An arginine projects from a strand of the target, a DUF4440 domain-containing protein from Burkholderiaceae, with a glutamate and several hydrophobic side chains nearby. Our binder for this mixed surface is a helical minibinder of 82 residues. All structures and outcomes here come from computed predictions of the interface, not from measured affinities.

Target sequence: MNNSNPYFKELGDIHVEIQALFDGSADHGALERIMARFAPQFTLVMPSGLALDHASLRATFAKLNGARPGSQITIRDMEIVSEYPSGAVVKYREYQRDSAGNANVRRSTAVMDLDAHGKVTWRHLQETFCME

Starting binder: SDEEREELRRLLGRMAPMLARIRERDLEENGDDEEAAFTAEEALGLVALFFPDAYRLIREPGLEDVFVAFFDDLKRRVRAAR

Backbone model:
């Protein structure tokens, strides 16, 4: 298994920035840098079944800036489900916790695009909460 | 049930600091404009995003009022602290 592929790198990189945003330690440009990683037509289905698009995701992240002090996000069990020249479908497990002791685990499937420069962009995300 | 209502109140208490921080920033940016403010629907979306046990309980018949009362009280407390 190649651990240096661009999709696995992006999974790690974006969550470092999201963690800093939730924690309140990110700089002023962090929200726009995070949002630039998503395709304009990006969609997300949350564990509840509720849907977000690019604009509503941005609004959600803006509200969450500094809202979860001590936020820690860990990505594990990354796998390629299907890979092709222009992108991939990946799956992974995401652990979140904060300093208040609130924690959750989710299993996620992401559709990712890869451009000619090797840049990964998020096209769609589906999440399900894990039991324990 | 009374047990489920108490469990939901306990879970909501754990998430209250997060929601209060968001409400406080909302007041700084938008004032007391209820139409532009951080709404109960938006707060429920965040519960659904981070707190699966609380979200599941809120959806049980007869338990939504616990969330509504909690959020109304949270808004009052944040406003009073200003």

The arginine is target R106, and the glutamate is E127. Binder helix 2 lies against target F22, M46, L64 and R106, helix 1 follows the target from A62 to P69 and also reaches N102, and helix 3 meets S48 and F129. Each mutant is made from, and compared with, the best binder so far, called the parent sequence. Replacements are always in the binder.

## Mutant 1: position 55

Replacing Y with Q at position 55 leaves predicted affinity about the same. Either side chain rests against target S48, suggesting that this contact does not need a ring. The parent sequence keeps Y55.

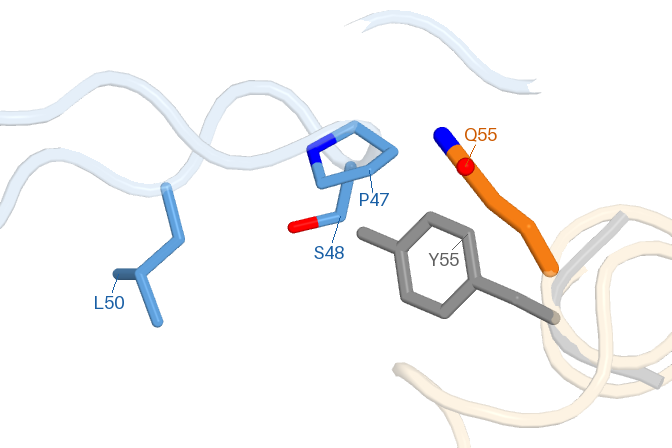
Y to Q at position 55 near target P47, S48 and L50, with the old side chain gray, the new one orange and target residues blue. Dashes in these pictures mark polar contacts in a single prediction; the text follows the consensus of the predictions, so the two can differ.

## Mutant 2: positions 45 and 49

With G to D at position 45 and L to E at position 49, predicted affinity increases. G45 only grazes target M46, whereas D45 lies against target L50. E49 keeps the leucine's contact with target M46 and its backbone hydrogen bond to R106, and adds a salt bridge to that arginine. The charge pair plausibly outweighs repulsion from nearby target E127, although the two replacements cannot be credited separately. Both enter the parent sequence.

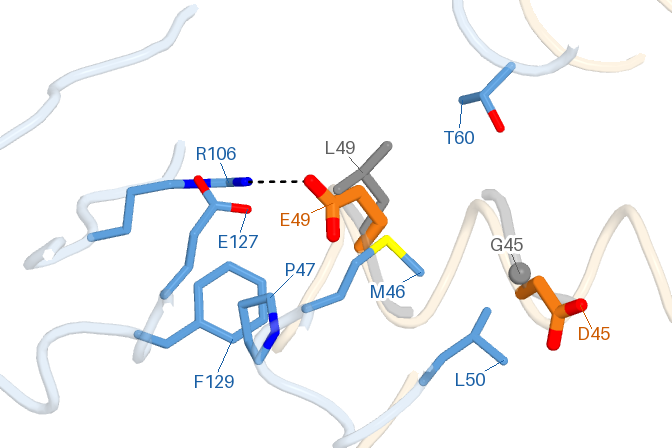
G to D at position 45 and L to E at position 49, with target M46, L50, R106 and E127.

## Mutant 3: position 14

R to N at position 14 ranks about level with the parent sequence. The hydrogen bond to the backbone of target G101 disappears and seems dispensable, while the binder's backbone still bonds to target N102. R14 stays.

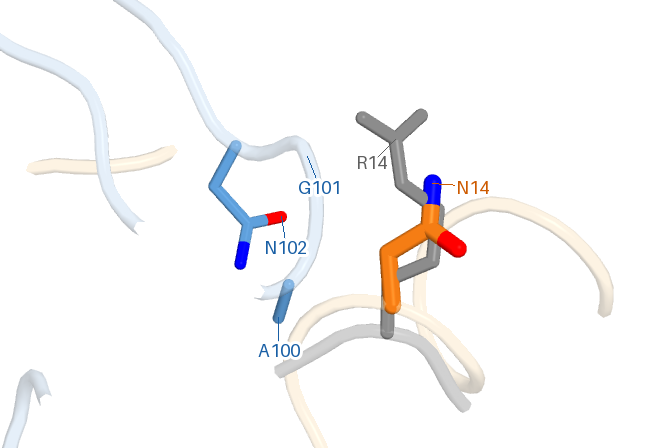
R to N at position 14, beside target A100, G101 and N102.

## Mutant 4: position 52

P to W at position 52 brings a large predicted loss. Proline, early in helix 3, sits against target N104 and F129. The mutant cannot be placed reliably on the target, so crowding by the bulky indole is only a guess.

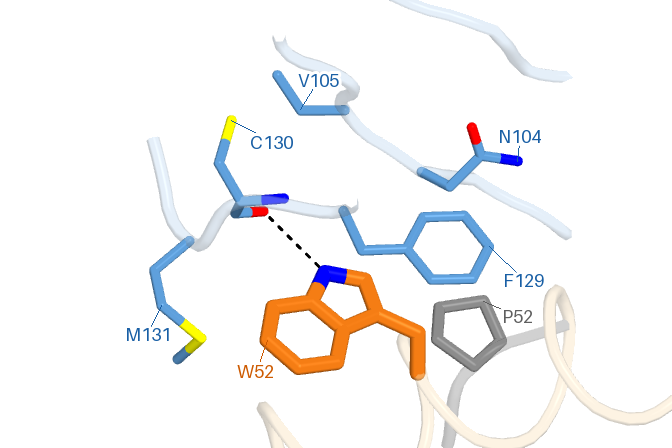
P to W at position 52, with target N104, F129 and M131.

## Mutant 5: positions 50 and 51

Combining F to A at position 50 with F to I at position 51 ranks far lower. In the parent sequence, F50 nestles among target F22, L64 and Q96, and F51 touches target N102. No dependable binding arrangement emerges for the mutant. Alanine would probably leave the hydrophobic patch uncovered, but either replacement could contribute.

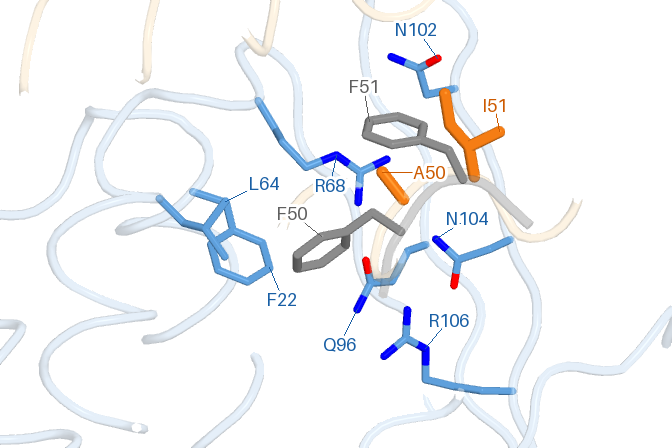
F to A at position 50 and F to I at position 51, with target F22, L64, Q96 and N102.

## Mutant 6: positions 46 and 49

L to F at position 46 plus E to P at position 49 is predicted to impair binding. F46 reaches target T60 and K63, where leucine only brushes T60. P49 retains the contact with target M46 but loses the R106 salt bridge, and binder R14 loses its hydrogen bonds to the target. The missing charge may matter, as may the strain of a proline in helix 2.

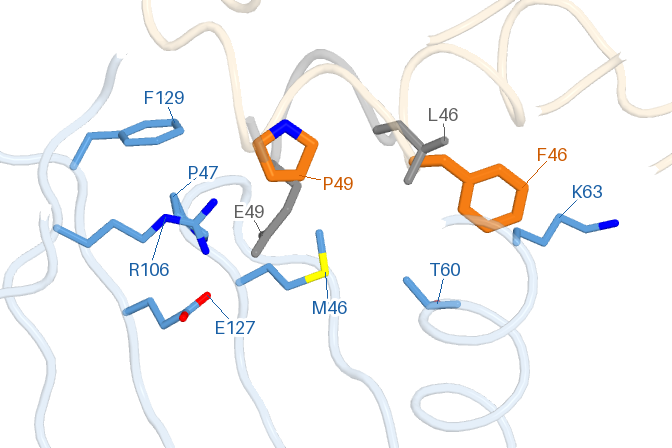
L to F at position 46 and E to P at position 49, with target M46, T60, K63 and R106.

## Mutant 7: positions 21 and 49

After R to D at position 21 and E to F at position 49, predicted affinity is far lower. Position 21 makes only glancing contact with target G66 and A67 in either form. F49 still meets target M46 but cannot pair with the charge of R106, making it the likelier, though unproven, cause.

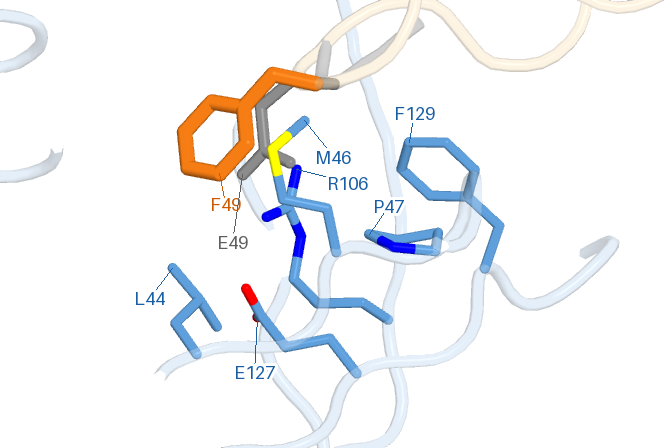
E to F at position 49, with target M46, R106 and E127.

## Mutant 8: position 61

P to R at position 61 is predicted to improve binding. Neither residue has a lasting contact with the target, so the contacts do not explain the gain. An effect on the shape of helix 3 is possible. R61 joins the parent sequence.

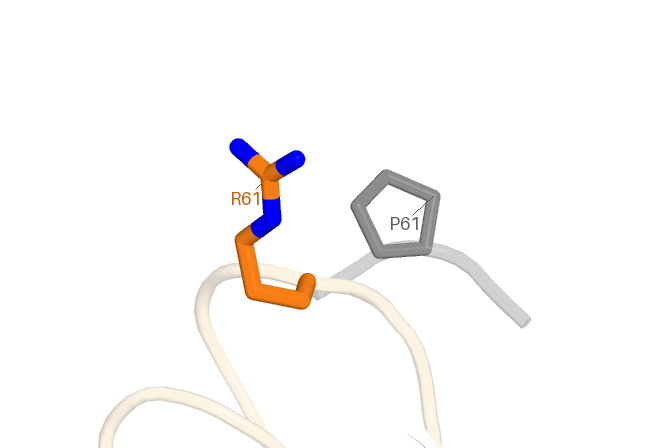
P to R at position 61, with the old binder laid onto the new pose and no target residue close enough to draw.

## Mutant 9: positions 14 and 49

With R to K at position 14 and E to R at position 49, predicted affinity decreases sharply. K14 preserves the contacts with target G101 and N102. In this model of the parent sequence, E49 hydrogen-bonds to target S48 instead of forming the R106 salt bridge. R49 gives up the S48 bonds and brings a positive charge close to R106, and its new salt bridge with target E127 apparently fails to compensate.

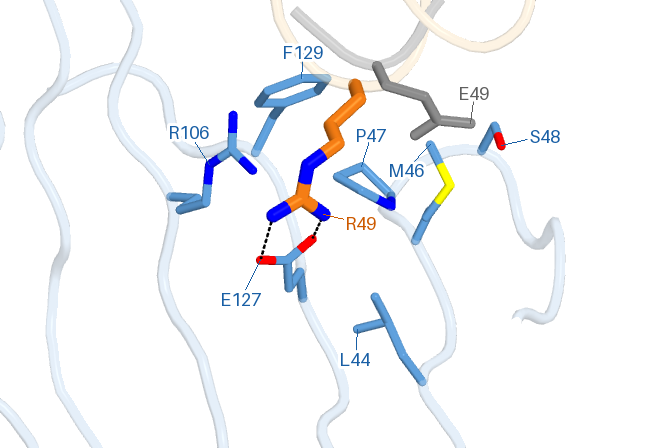
E to R at position 49, with target S48, R106 and E127.

## Mutant 10: positions 15 and 51

M to T at position 15 together with F to S at position 51 gives a predicted gain. Position 15 hardly reaches target N102 before or after, and S51 gives up most of the ring's contact with it. Elsewhere, binder F50 gains target R68 while losing Q96 and N104, and binder D45 settles against target L50. The smaller side chains may let the binder seat differently, though neither is tested alone. Both are carried forward.

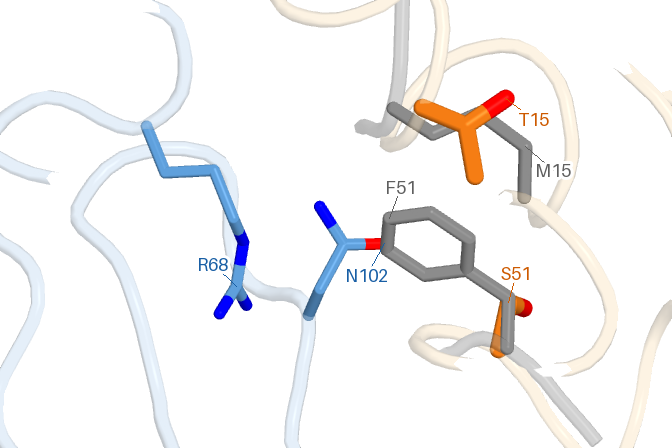
M to T at position 15 and F to S at position 51, with target R68 and N102.

## Mutant 11: positions 49 and 50

The mutant carrying E to Y at position 49 and F to D at position 50 ranks far lower. Y49 spreads over target F22, M46, L64 and R106 but lacks the salt bridge. D50 trades the phenylalanine's hydrophobic contacts for a salt bridge with target R68. An acid and a ring are still present, so their placement appears to matter.

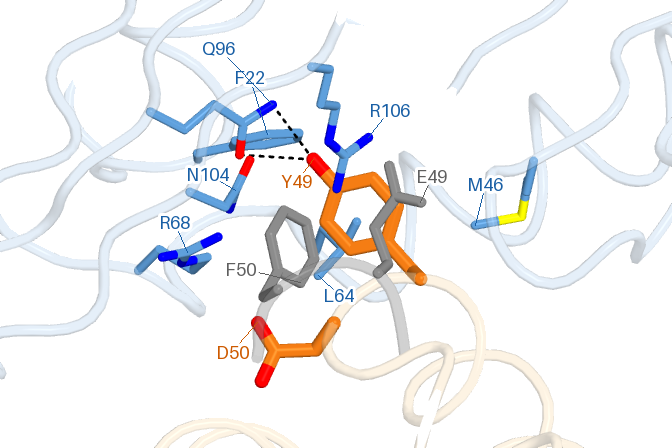
E to Y at position 49 and F to D at position 50, with target F22, L64, R68 and R106.

## Mutant 12: positions 42 and 49

E to I at position 42 with E to Y at position 49 is predicted to impair binding greatly. I42 makes fuller contact with target K63 than glutamate does, and Y49 hydrogen-bonds to target R106 and E127. These neutral bonds may be a poor substitute for the lost salt bridge, although I42 could share responsibility.

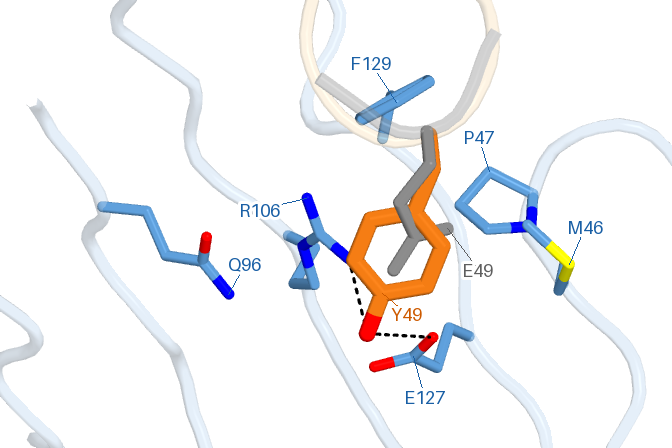
E to Y at position 49, with target M46, R106 and E127.

## Mutant 13: positions 14 and 50

For R to Y at position 14 and F to Y at position 50, predicted affinity is lower. Y14 keeps the contacts with target G101 and N102. Y50 still touches target L64 and R68 but loses F22, hinting that a hydroxyl suits this hydrophobic spot poorly. The pairing leaves that uncertain.

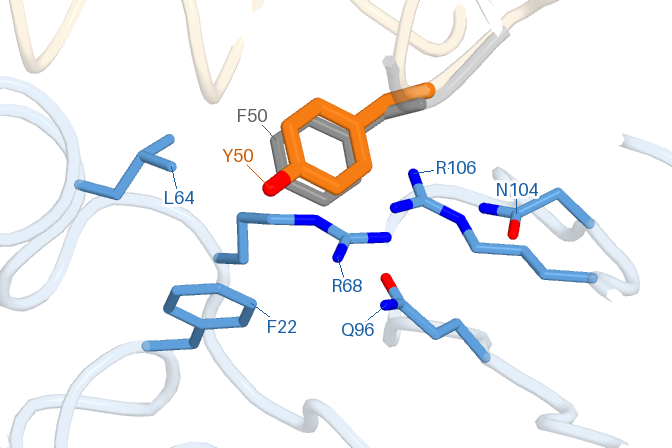
F to Y at position 50, with target F22, L64 and R68.

## Mutant 14: positions 17 and 18

P to I at position 17 and M to W at position 18 produce a large predicted loss. Position 17 remains at the fringe, near target A100. M18 fits against target L64, A67 and R68, while W18 misses L64. A rigid indole may fit less well than flexible methionine, or replacing the proline may reshape helix 1.

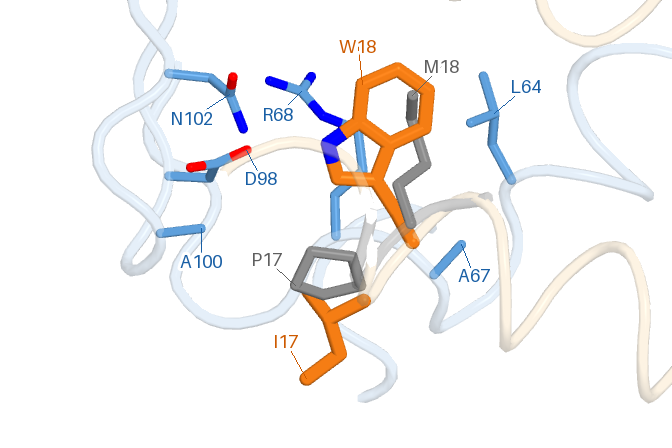
P to I at position 17 and M to W at position 18, with target L64, A67, R68 and A100.

## Mutant 15: positions 25 and 56

With R to M at position 25 and R to K at position 56, predicted affinity is essentially unchanged. The hydrogen bonds from R25 to the backbone of target A62, K63 and N65 vanish, as does the faint contact of R56 with target M131. Perhaps water satisfies those backbone groups equally well. Neither replacement is kept.

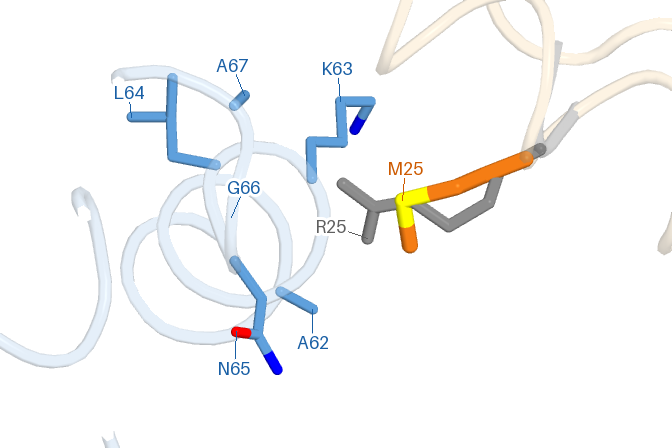
R to M at position 25, with target A62, K63 and N65.

## Mutant 16: positions 49 and 52

E to T at position 49 combined with P to W at position 52 ranks lower. T49 keeps target M46 but forfeits the R106 salt bridge, and W52 touches target F129 and M131 but not N104. Either loss could contribute. Tryptophan can be modelled at the interface in this background, so it is not strictly excluded by size.

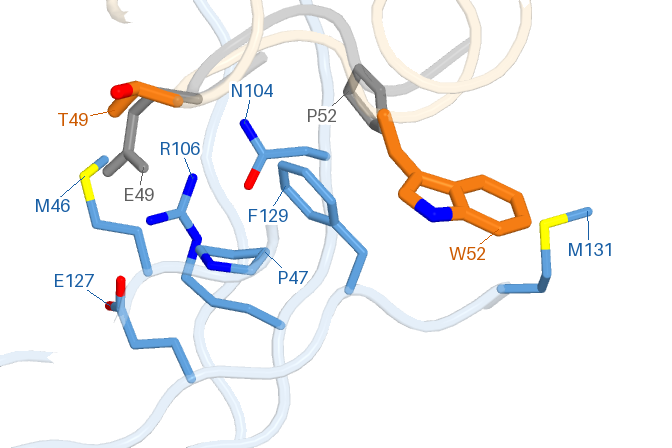
E to T at position 49 and P to W at position 52, with target N104, R106, F129 and M131.

## Mutant 17: positions 25 and 53

R to A at position 25 and D to R at position 53 leave the ranking about where it is. A25 loses the arginine's hydrogen bonds, and R53 loses the aspartate's marginal contact with target M131. Neither interaction seems important, and the parent sequence stands.

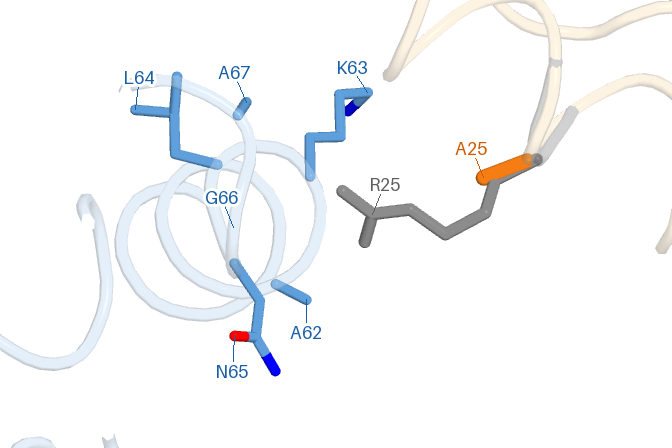
R to A at position 25, with target A62, K63 and N65.

## Mutant 18: position 52

On changing P to K at position 52, predicted affinity decreases. Proline lies against target N104, F129 and M131, whereas lysine retains only F129. This single replacement suggests that the compact ring fits the surface better, and it may also steady the start of helix 3.

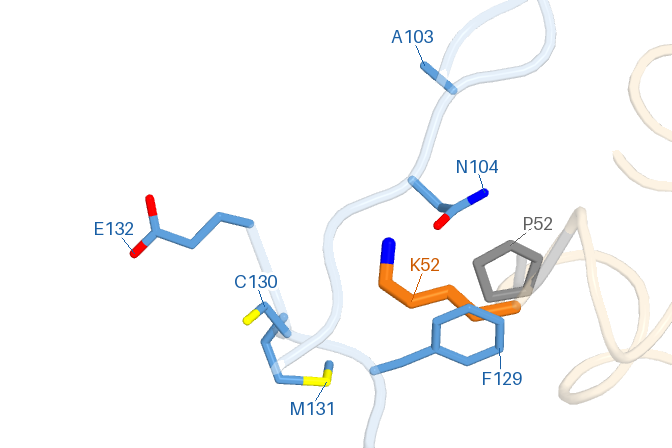
P to K at position 52, with target N104, F129 and M131.

## Mutant 19: positions 23 and 25

R to I at position 23 with R to A at position 25 makes no appreciable difference to predicted affinity. Position 23 has no persistent target contact in either form, and removing the R25 hydrogen bonds again carries no evident cost. The parent sequence is retained.

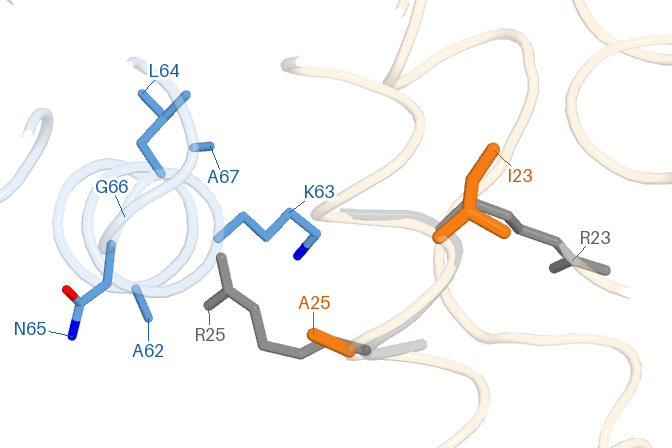
R to I at position 23 and R to A at position 25, with target A62 through A67.

## What the predictions favor

The best design overall is mutant 10, which ranks far higher than the start and has a confidently predicted interface. It carries M to T at position 15, G to D at position 45, L to E at position 49, F to S at position 51 and P to R at position 61.

Final binder: SDEEREELRRLLGRTAPMLARIRERDLEENGDDEEAAFTAEEALDLVAEFSPDAYRLIRERGLEDVFVAFFDDLKRRVRAAR

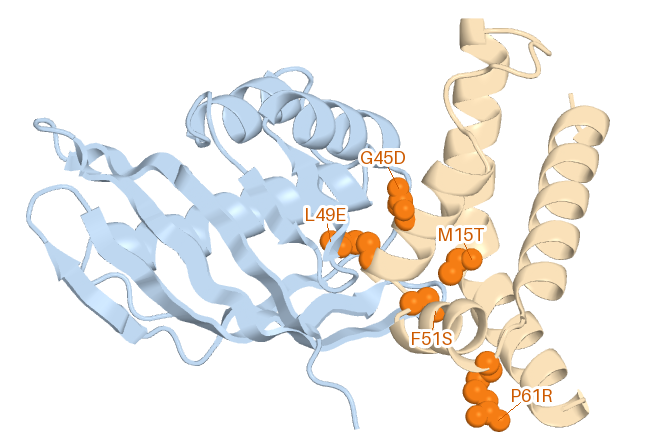
The whole final complex, with the target pale blue, the binder pale orange and side chains that differ from the start as orange spheres.

The predictions favor glutamate at binder position 49, beside target M46 and R106, phenylalanine at 50 against target F22 and L64, and proline at 52 against target N104, F129 and M131. They also lean toward a flexible hydrophobic residue such as methionine at 18, reaching target L64. Of these positions, only 52 is tested by single replacements. D45, T15, S51 and R61 accompany predicted gains and are worth keeping, though their roles are less clear.

Binder positions 14, 25 and 55 touch the target yet tolerate change, so a visible contact need not be a valuable one. The choices to avoid, on these predictions, are a neutral or positive residue at 49, a small or more polar one at 50, a long or bulky one at 52, and tryptophan at 18 together with isoleucine at 17.